# A nanobody against a FimD/PapC C-terminal domain

The starting design was a 118-residue nanobody that lay across several strands and neighbouring loops of its target, a FimD/PapC C-terminal domain-containing protein from Enterobacteriaceae. All structures and changes in binding described here came from computation, not experiment. Residues are numbered sequentially along each chain, without an antibody numbering scheme.

Target sequence: VLLAVKMADGGIPPMGAEVMNSEGAVIGMVGQGGQVYARISTPSGSLLVRWGKGANRRCRVPYQFDMHSPENVIYLTTTCERK

Starting nanobody sequence: QVQLVETGGGLVQAGGSLRLSCATSGFTGSPDFMGWYRQAPGKERELVASIILGGFINYADSVKGRFTISRDNAKNTISLEMNSLKPDDTAVYYCNIGDFNHPGKRNWGQGTQVTVSS

Co-folded model of the target and the binder:
């Protein structure tokens, strides 16, 4: 799954940031241009994008997908909210 | 245990080229992540190029258009071709590979020094 992500202030998460599911497991990584590459096994939830310690080095991405899609890669534009 | 050996660094003039190689051993299967990092003195290690999920290639803005990451089809070798080198590219370069779900298996090699003189 590929998500195009932008923070509310117009910035993007840095390349190499870790992407975690709600259980805390690392399931992906941020590539160039704020693109999130992740292995997602549930049709909806929230991802934590983290590149350091503290609230200023993380943001959360809510998602909802149709898991019956025939595509191997799903492209969505969404917002990563600092929390 | 995954072992990583970086080679190919050296001293070059600005505008020159180098090709780095990363020999990997001990890894089985297809990694989720293959990448090149660099670290200059007094700075944090930064990711400059990656191959994600076996095919998604990404570059840091500072190297885009100048660096090319590739994987040898014979496996166990990851390369970084660096062209149009600048003094700001001076750093120790490290490769890394692994699966996302195993963060404790992130082993760094010795790195290879790249020095670009003006």

CDR2 supplied much of the interface. Its I52 and F56 rested on target Y37, with F56 also reaching V73, while L53 lay against target R39. Binder N58 sat among target M15, G31, Q32 and Y37, and the backbone of binder Y59 formed a hydrogen bond with Q32. In CDR1, D32 made a salt bridge with target R39 and F33 touched target M29. F100 of CDR3 covered the target stretch from V26 to M29, and framework residue L47 met target M15.

Each mutant carried one or more replacements in the nanobody and was compared with the running best, which at first was the starting design.

## The CDR loops across the target strands

The first mutant combined F33H, N58V and N101E. F33 had rested on target M29, and N101 had only grazed target V26. N58 had hydrogen-bonded to both the target's Q32 backbone and Y37. The mutant was predicted to bind worse, and the starting design was kept. No reliable pose emerged, so the new contacts are unknown. Valine cannot reproduce the hydrogen bonds of an asparagine side chain, and histidine is a more polar partner for methionine than phenylalanine is, but the loss could not be assigned to any one replacement.

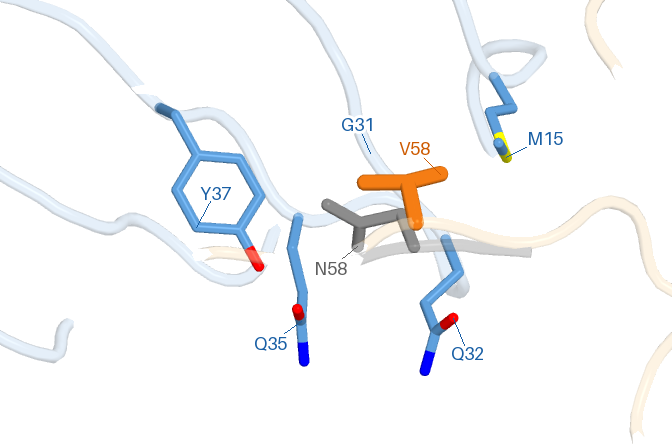
N58V, laid onto the earlier design's pose near target M15, G31, Q32 and Y37, with the old side chain in gray, the new one in orange and target residues in blue. The close-ups each come from a single predicted structure, whose polar contacts are dashed; a bond that most other predictions lack is treated as absent in the text.

L53F exchanged the leucine lying against target R39 for an aromatic residue. The modelled interface improved, and this mutant became the running best. F53 kept the contact with R39 and extended it to target Y37 and A38. A broad, flat ring can lie against both a tyrosine and the long side chain of an arginine, so it probably covered this strand more fully than leucine had.

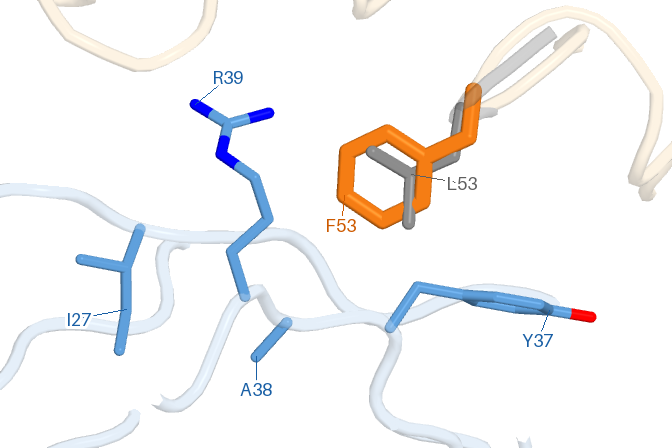
L53F beside target I27, Y37, A38 and R39.

S30R, S50T and G55I were then introduced together. Binder S50 had brushed target M15, whereas S30 and G55 had no lasting contact with the target. The combination was predicted to strengthen binding, and all three replacements were carried forward. T50 now rested against M15, plausibly through its added methyl group, while R30 and I55 made no persistent contact. Although this was the visible change, the comparison did not show which replacement produced the gain.

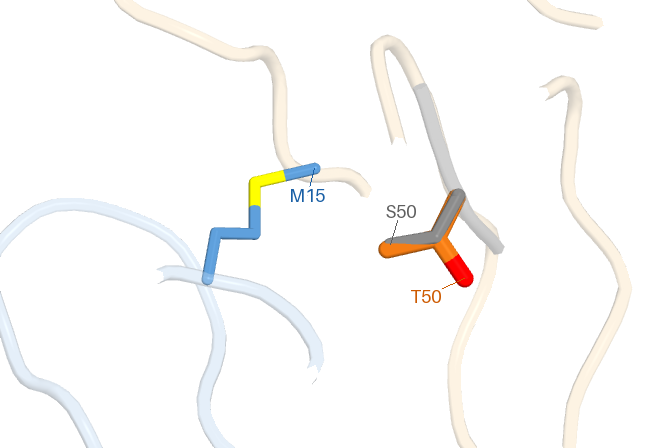
S50T next to target M15.

## CDR2 and the surface around target Y37

F53H put an imidazole in place of the phenyl ring that covered target Y37, A38 and R39. Predicted binding became far worse, and F53 was retained. The mutant had no dependable pose. Histidine is aromatic but smaller and much more polar than phenylalanine, which suggests that the site needed a sizeable nonpolar surface and that a ring alone was insufficient.

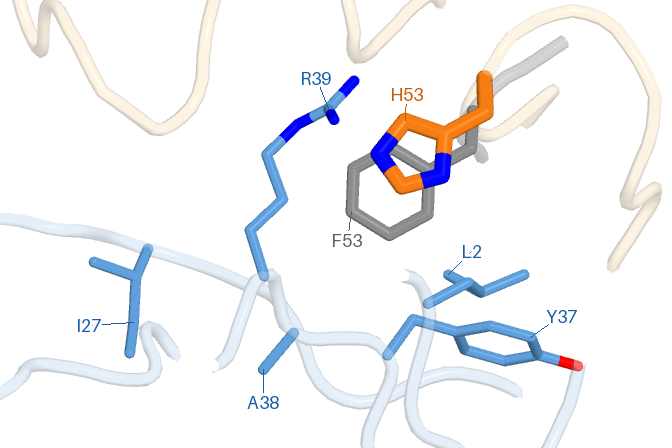
F53H with target L2, I27, Y37, A38 and R39.

F53D placed a negative charge at the same position, where the ring had lain against the positively charged target R39. The modelled interface deteriorated sharply, leaving the running best unchanged. Again the nanobody could not be placed with confidence. Aspartate might in principle pair with arginine, but any such attraction apparently failed to repay the lost packing and the cost of drawing a charge out of water.

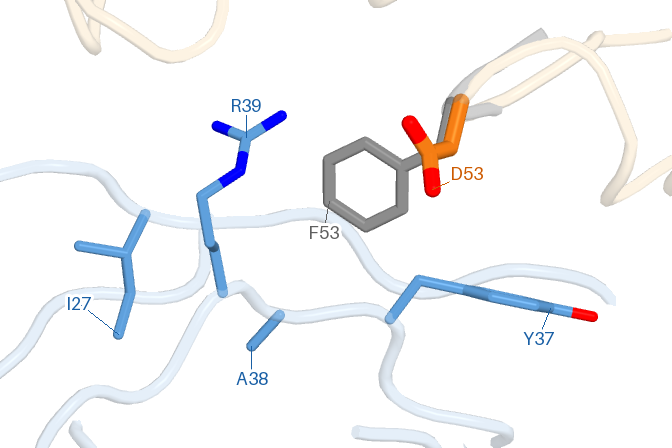
F53D, laid onto the earlier design's pose, near target Y37, A38 and R39.

The next mutant carried D32Q, F56Y and Y59V. D32 had formed the salt bridge with target R39, F56 had touched target Y37 and V73, and Y59 had bonded to target Q32 through its backbone. Predicted binding was essentially unchanged, and the replacements were not adopted. Q32 of the binder made only a glancing contact with R39, and Y56 stayed on Y37 but no longer met V73. V59 preserved the hydrogen bond, as a main-chain interaction can when the side chain changes. The salt bridge thus seemed dispensable in this combination, although gains and losses may have cancelled.

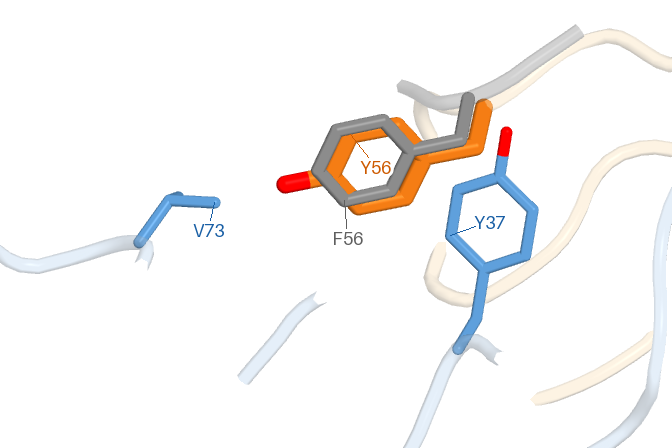
F56Y beside target Y37 and V73.

F56D, made alone, substituted a short acidic side chain for the ring resting on target Y37 and V73. This was predicted to weaken binding severely, so F56 stayed. No trustworthy pose was obtained. Tyrosine and valine offer a carboxylate no opposite charge, and aspartate has little nonpolar surface to offer them. The contrast with the tyrosine-containing mutant pointed to a need for a large ring here.

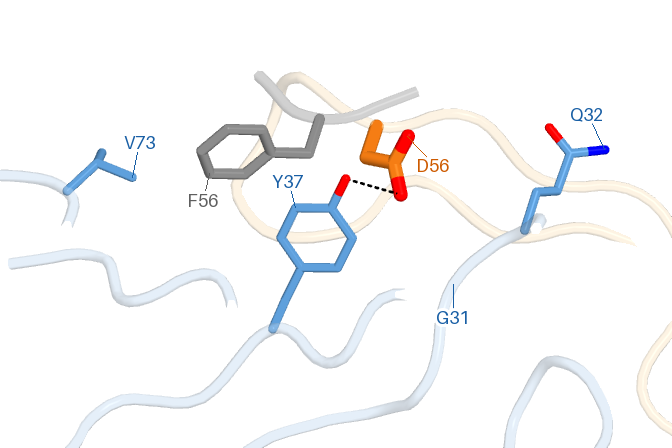
F56D with target G31, Q32, Y37 and V73.

F33L, F53D and N58L altered three parts of the interface at once. The original residues had supplied a ring on target M29, a ring across target Y37 to R39, and hydrogen bonds to target Q32 and Y37, respectively. The mutant was predicted to bind far worse and was set aside. It gave no well-defined complex. Because F53D had caused a large predicted loss by itself, the result said little about leucine at either 33 or 58.

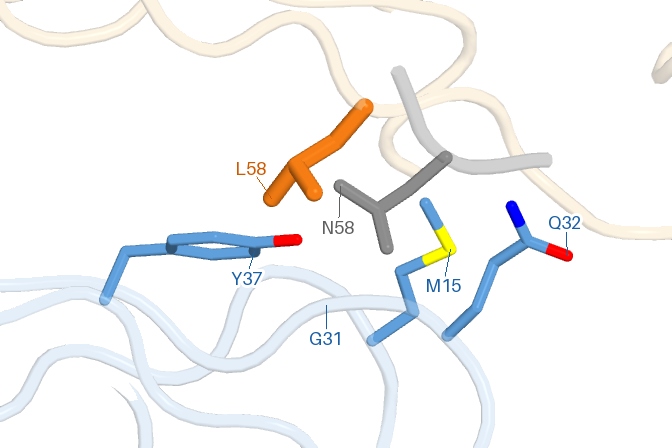
N58L among target M15, G31, Q32 and Y37.

I52Q introduced an amide where isoleucine had been in contact with target M29 and Y37 in the running best. The modelled interface deteriorated, and I52 was kept. Q52 still touched M29 and formed a new hydrogen bond to its backbone, but left Y37. Elsewhere, binder I55 met Y37 and binder F56 reached target L2 and Q35, while D32 lost its salt bridge and F53 lost target A38 and R39. These changes suggest that the nanobody had shifted, and that the new hydrogen bond was worth less than the arrangement isoleucine had supported.

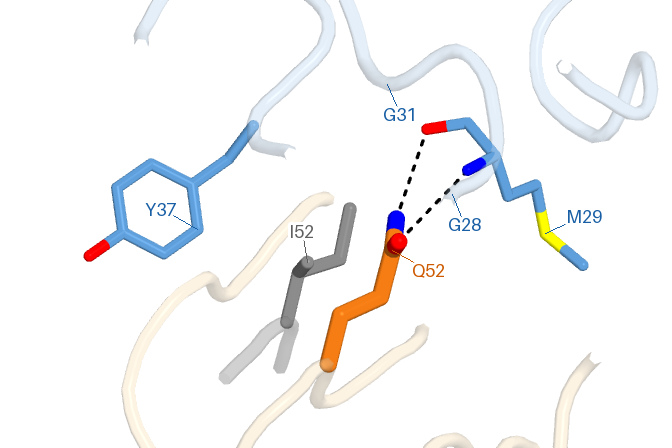
I52Q near target G28, M29, G31 and Y37.

## CDR1 and the surroundings of target R39

D32Y, F53K and F100L were combined in one mutant. D32 and F53 had both engaged target R39, and F100 had covered target V26 through M29. Binding was predicted to weaken greatly, and none of the replacements was kept. With no credible pose, only chemical inference was possible. The mutant removed a negative charge near R39, put a positive one beside it, and reduced the nonpolar surface available at position 100. Any of these could have contributed.

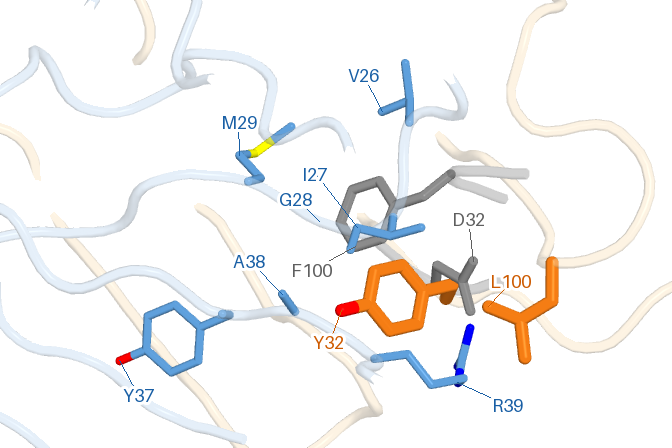
F100L and D32Y, laid onto the earlier design's pose, with target V26 to M29 and Y37 to R39.

P31R changed a CDR1 proline that had no sustained contact with the target. The modelled interface improved greatly, and the mutant became the running best. R31 made no sustained contact either. Binder F56 gained target A4, binder N58 lost its packing against target Y37, and binder R30 came close to the like charge of target R39. These mixed changes do not readily explain so large a gain. Proline restricts the backbone, and its removal may have let CDR1 settle differently, but the separate value of arginine was not established.

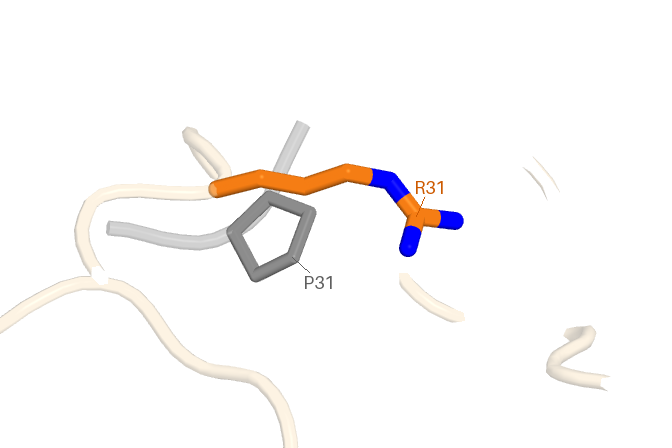
P31R, with no target residue close enough to be drawn.

## The CDR2 contacts from target V73 to M15

F56I exchanged the ring that now touched target A4, Y37 and V73 for a branched aliphatic side chain. The mutant was predicted to bind much worse, so the running best stood. I56 retained Y37 but reached neither A4 nor V73. Hydrophobicity alone was evidently not enough, and the position probably required the length and breadth of an aromatic ring.

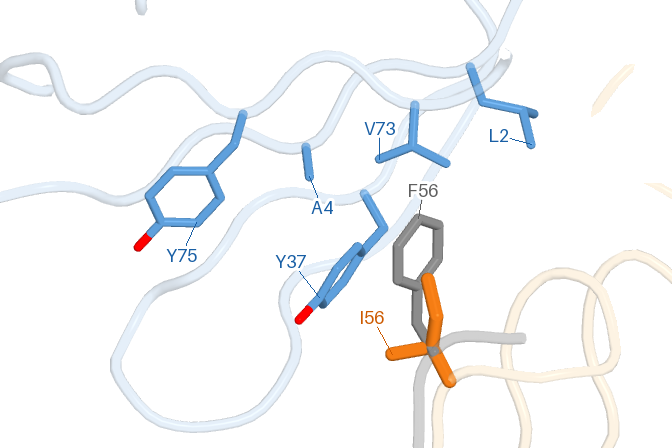
F56I with target L2, A4, Y37, V73 and Y75.

M34A, T50S and H102E followed as a group. Binder M34 and H102 had no regular target partner, and T50 by this stage only skimmed target M15. Predicted binding stayed about the same, and the running best was retained. S50 skimmed M15 in the same way, while A34 and E102 made no lasting contact. The threonine methyl group therefore appeared to matter little in this background, a further reason not to credit it with the earlier gain.

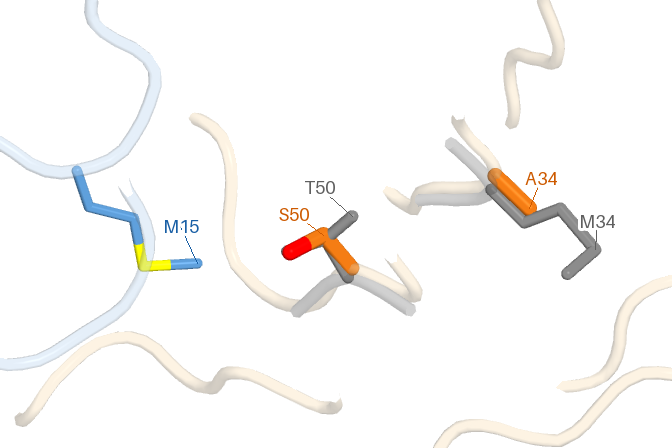
T50S and M34A, with target M15.

N58Y placed a large aromatic residue where asparagine had fitted against target M15, G31 and Q32 and hydrogen-bonded to the Q32 backbone. A large deterioration of the modelled interface followed, and N58 was kept. No convincing pose was found. Tyrosine was probably too bulky and could not put a polar group where the amide had been. The mutants containing valine or leucine here had also lacked that amide, though their other replacements prevented a clean comparison.

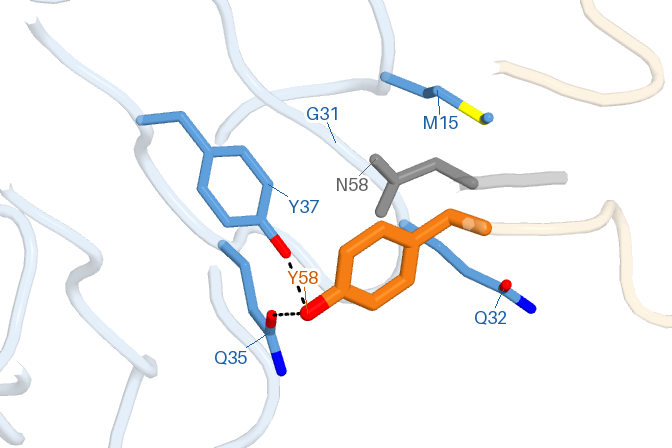
N58Y near target M15, G31, Q32, Q35 and Y37.

F53V shortened the side chain that, in the running best, spanned target L2, Y37, A38 and R39. It was predicted to weaken binding substantially and was not carried forward. V53 touched only L2, and binder F56 also lost target A4. Valine was nonpolar but seemed too short to reach the Y37 to R39 strand. Together with the leucine, histidine and aspartate results, this suggested that position 53 needed both size and nonpolar character.

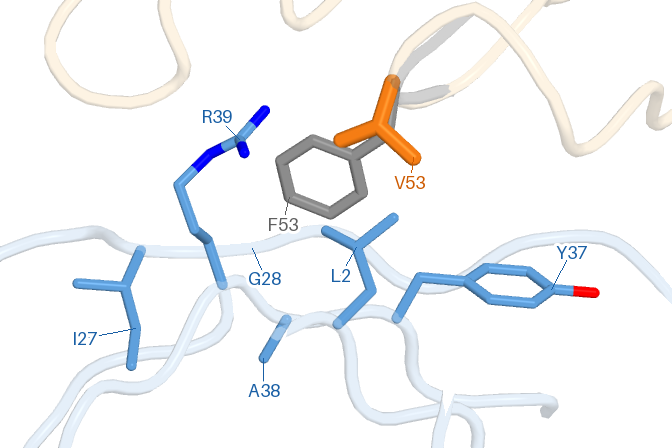
F53V with target L2, Y37, A38 and R39.

## CDR3 and the margins of the interface

G98F, H102E and G104S changed three CDR3 residues, none of which had been in steady contact with the target. Predicted binding was far worse, and the running best remained in place. F98 made a new contact with target M29, but binder F56 lost target A4, and E102 and S104 had no stable partners. Glycine permits backbone conformations and tight spacing that other residues do not, so replacing either glycine may have distorted the loop. The added contact did not ensure a better modelled interface.

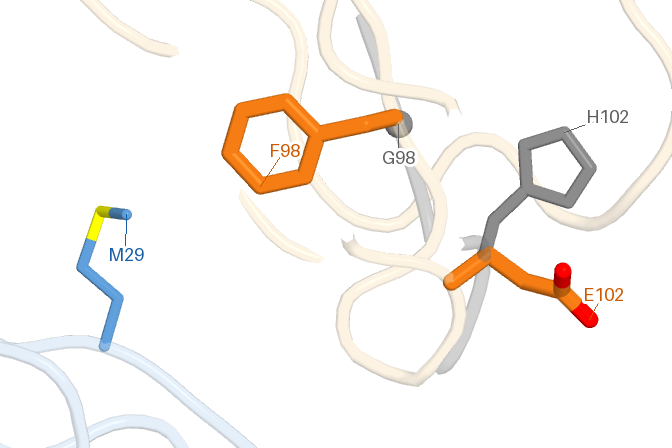
G98F and H102E, with target M29.

H102E was also made by itself, at a position where histidine had no enduring target contact. The modelled interface neither improved nor deteriorated appreciably, and H102 was retained. Glutamate likewise found no partner. This tolerance suggested that the preceding loss had come from G98F, G104S or both.

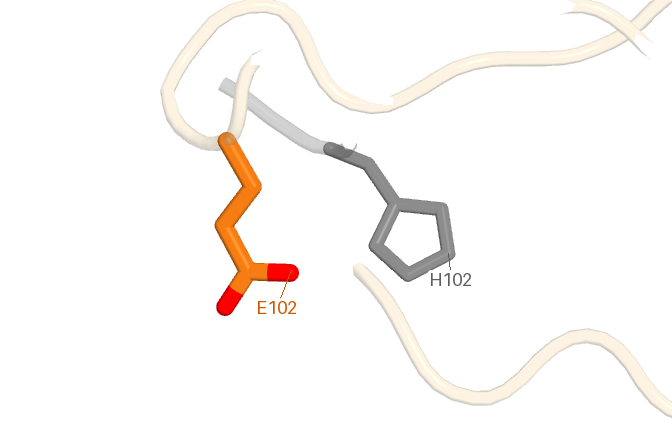
H102E, with the old binder laid onto the new pose and no target residue close enough to be drawn.

M34A, on its own, trimmed a CDR1 methionine that had not engaged the target consistently. The mutant was predicted to bind about as well as the running best and did not displace it. A34 also made no consistent contact, in keeping with a side chain that contributed little to the interface. The result did not address its role in the stability of the nanobody itself.

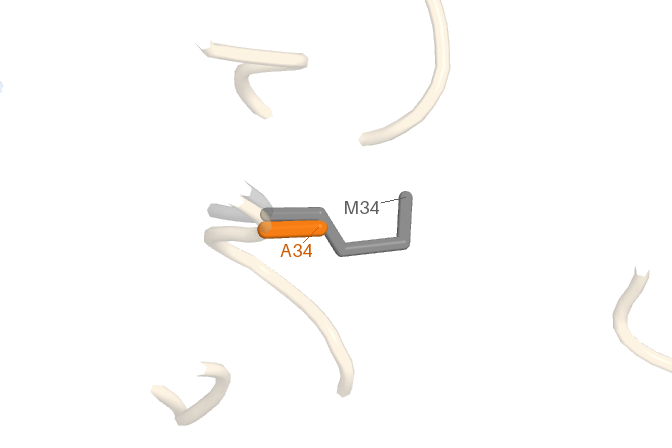
M34A, with no target residue close enough to be drawn.

## The resulting design and the target's preferences

The best design overall carried S30R, P31R, S50T, L53F and G55I. It was predicted to bind far better than the starting nanobody, and its interface was modelled with confidence.

Final nanobody sequence: QVQLVETGGGLVQAGGSLRLSCATSGFTGRRDFMGWYRQAPGKERELVATIIFGIFINYADSVKGRFTISRDNAKNTISLEMNSLKPDDTAVYYCNIGDFNHPGKRNWGQGTQVTVSS

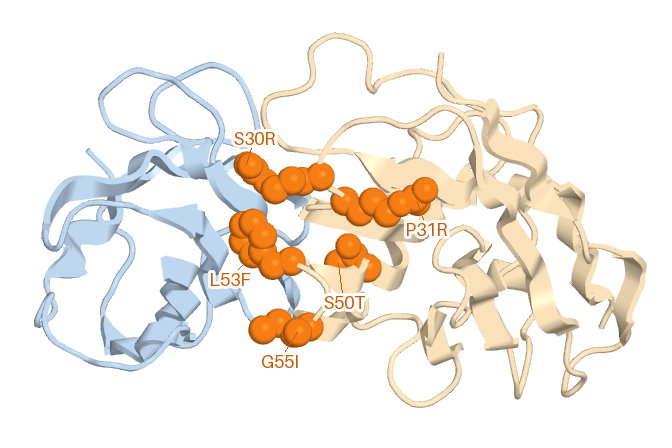
The whole final complex, with the target in pale blue, the binder in pale orange and the side chains that differ from the start as orange spheres.

The predictions favored an interface built on CDR2 and centred on target Y37. They preferred phenylalanine at binder position 53, spanning target L2 and Y37 to R39, and a large aromatic ring at 56, reaching target A4, Y37 and V73. Beside these, they favored nonpolar isoleucine at 52 against target M29 and Y37, and a compact asparagine at 58 that could hydrogen-bond to the target's Q32 backbone. Binder F33 on target M29 and F100 on target V26 to M29 completed the nonpolar surface, although neither was changed in isolation.

In CDR1, the predictions strongly favored arginine over proline at 31, apparently through an indirect effect. The D32 salt bridge to target R39 persisted but was not shown to be essential, and positions 34, 50, 59 and 102 appeared tolerant of the replacements tried. The predictions argued against small, polar or charged side chains at 53, loss of the ring at 56, glutamine at 52, a bulky ring at 58, and replacing the CDR3 glycines at 98 and 104 together.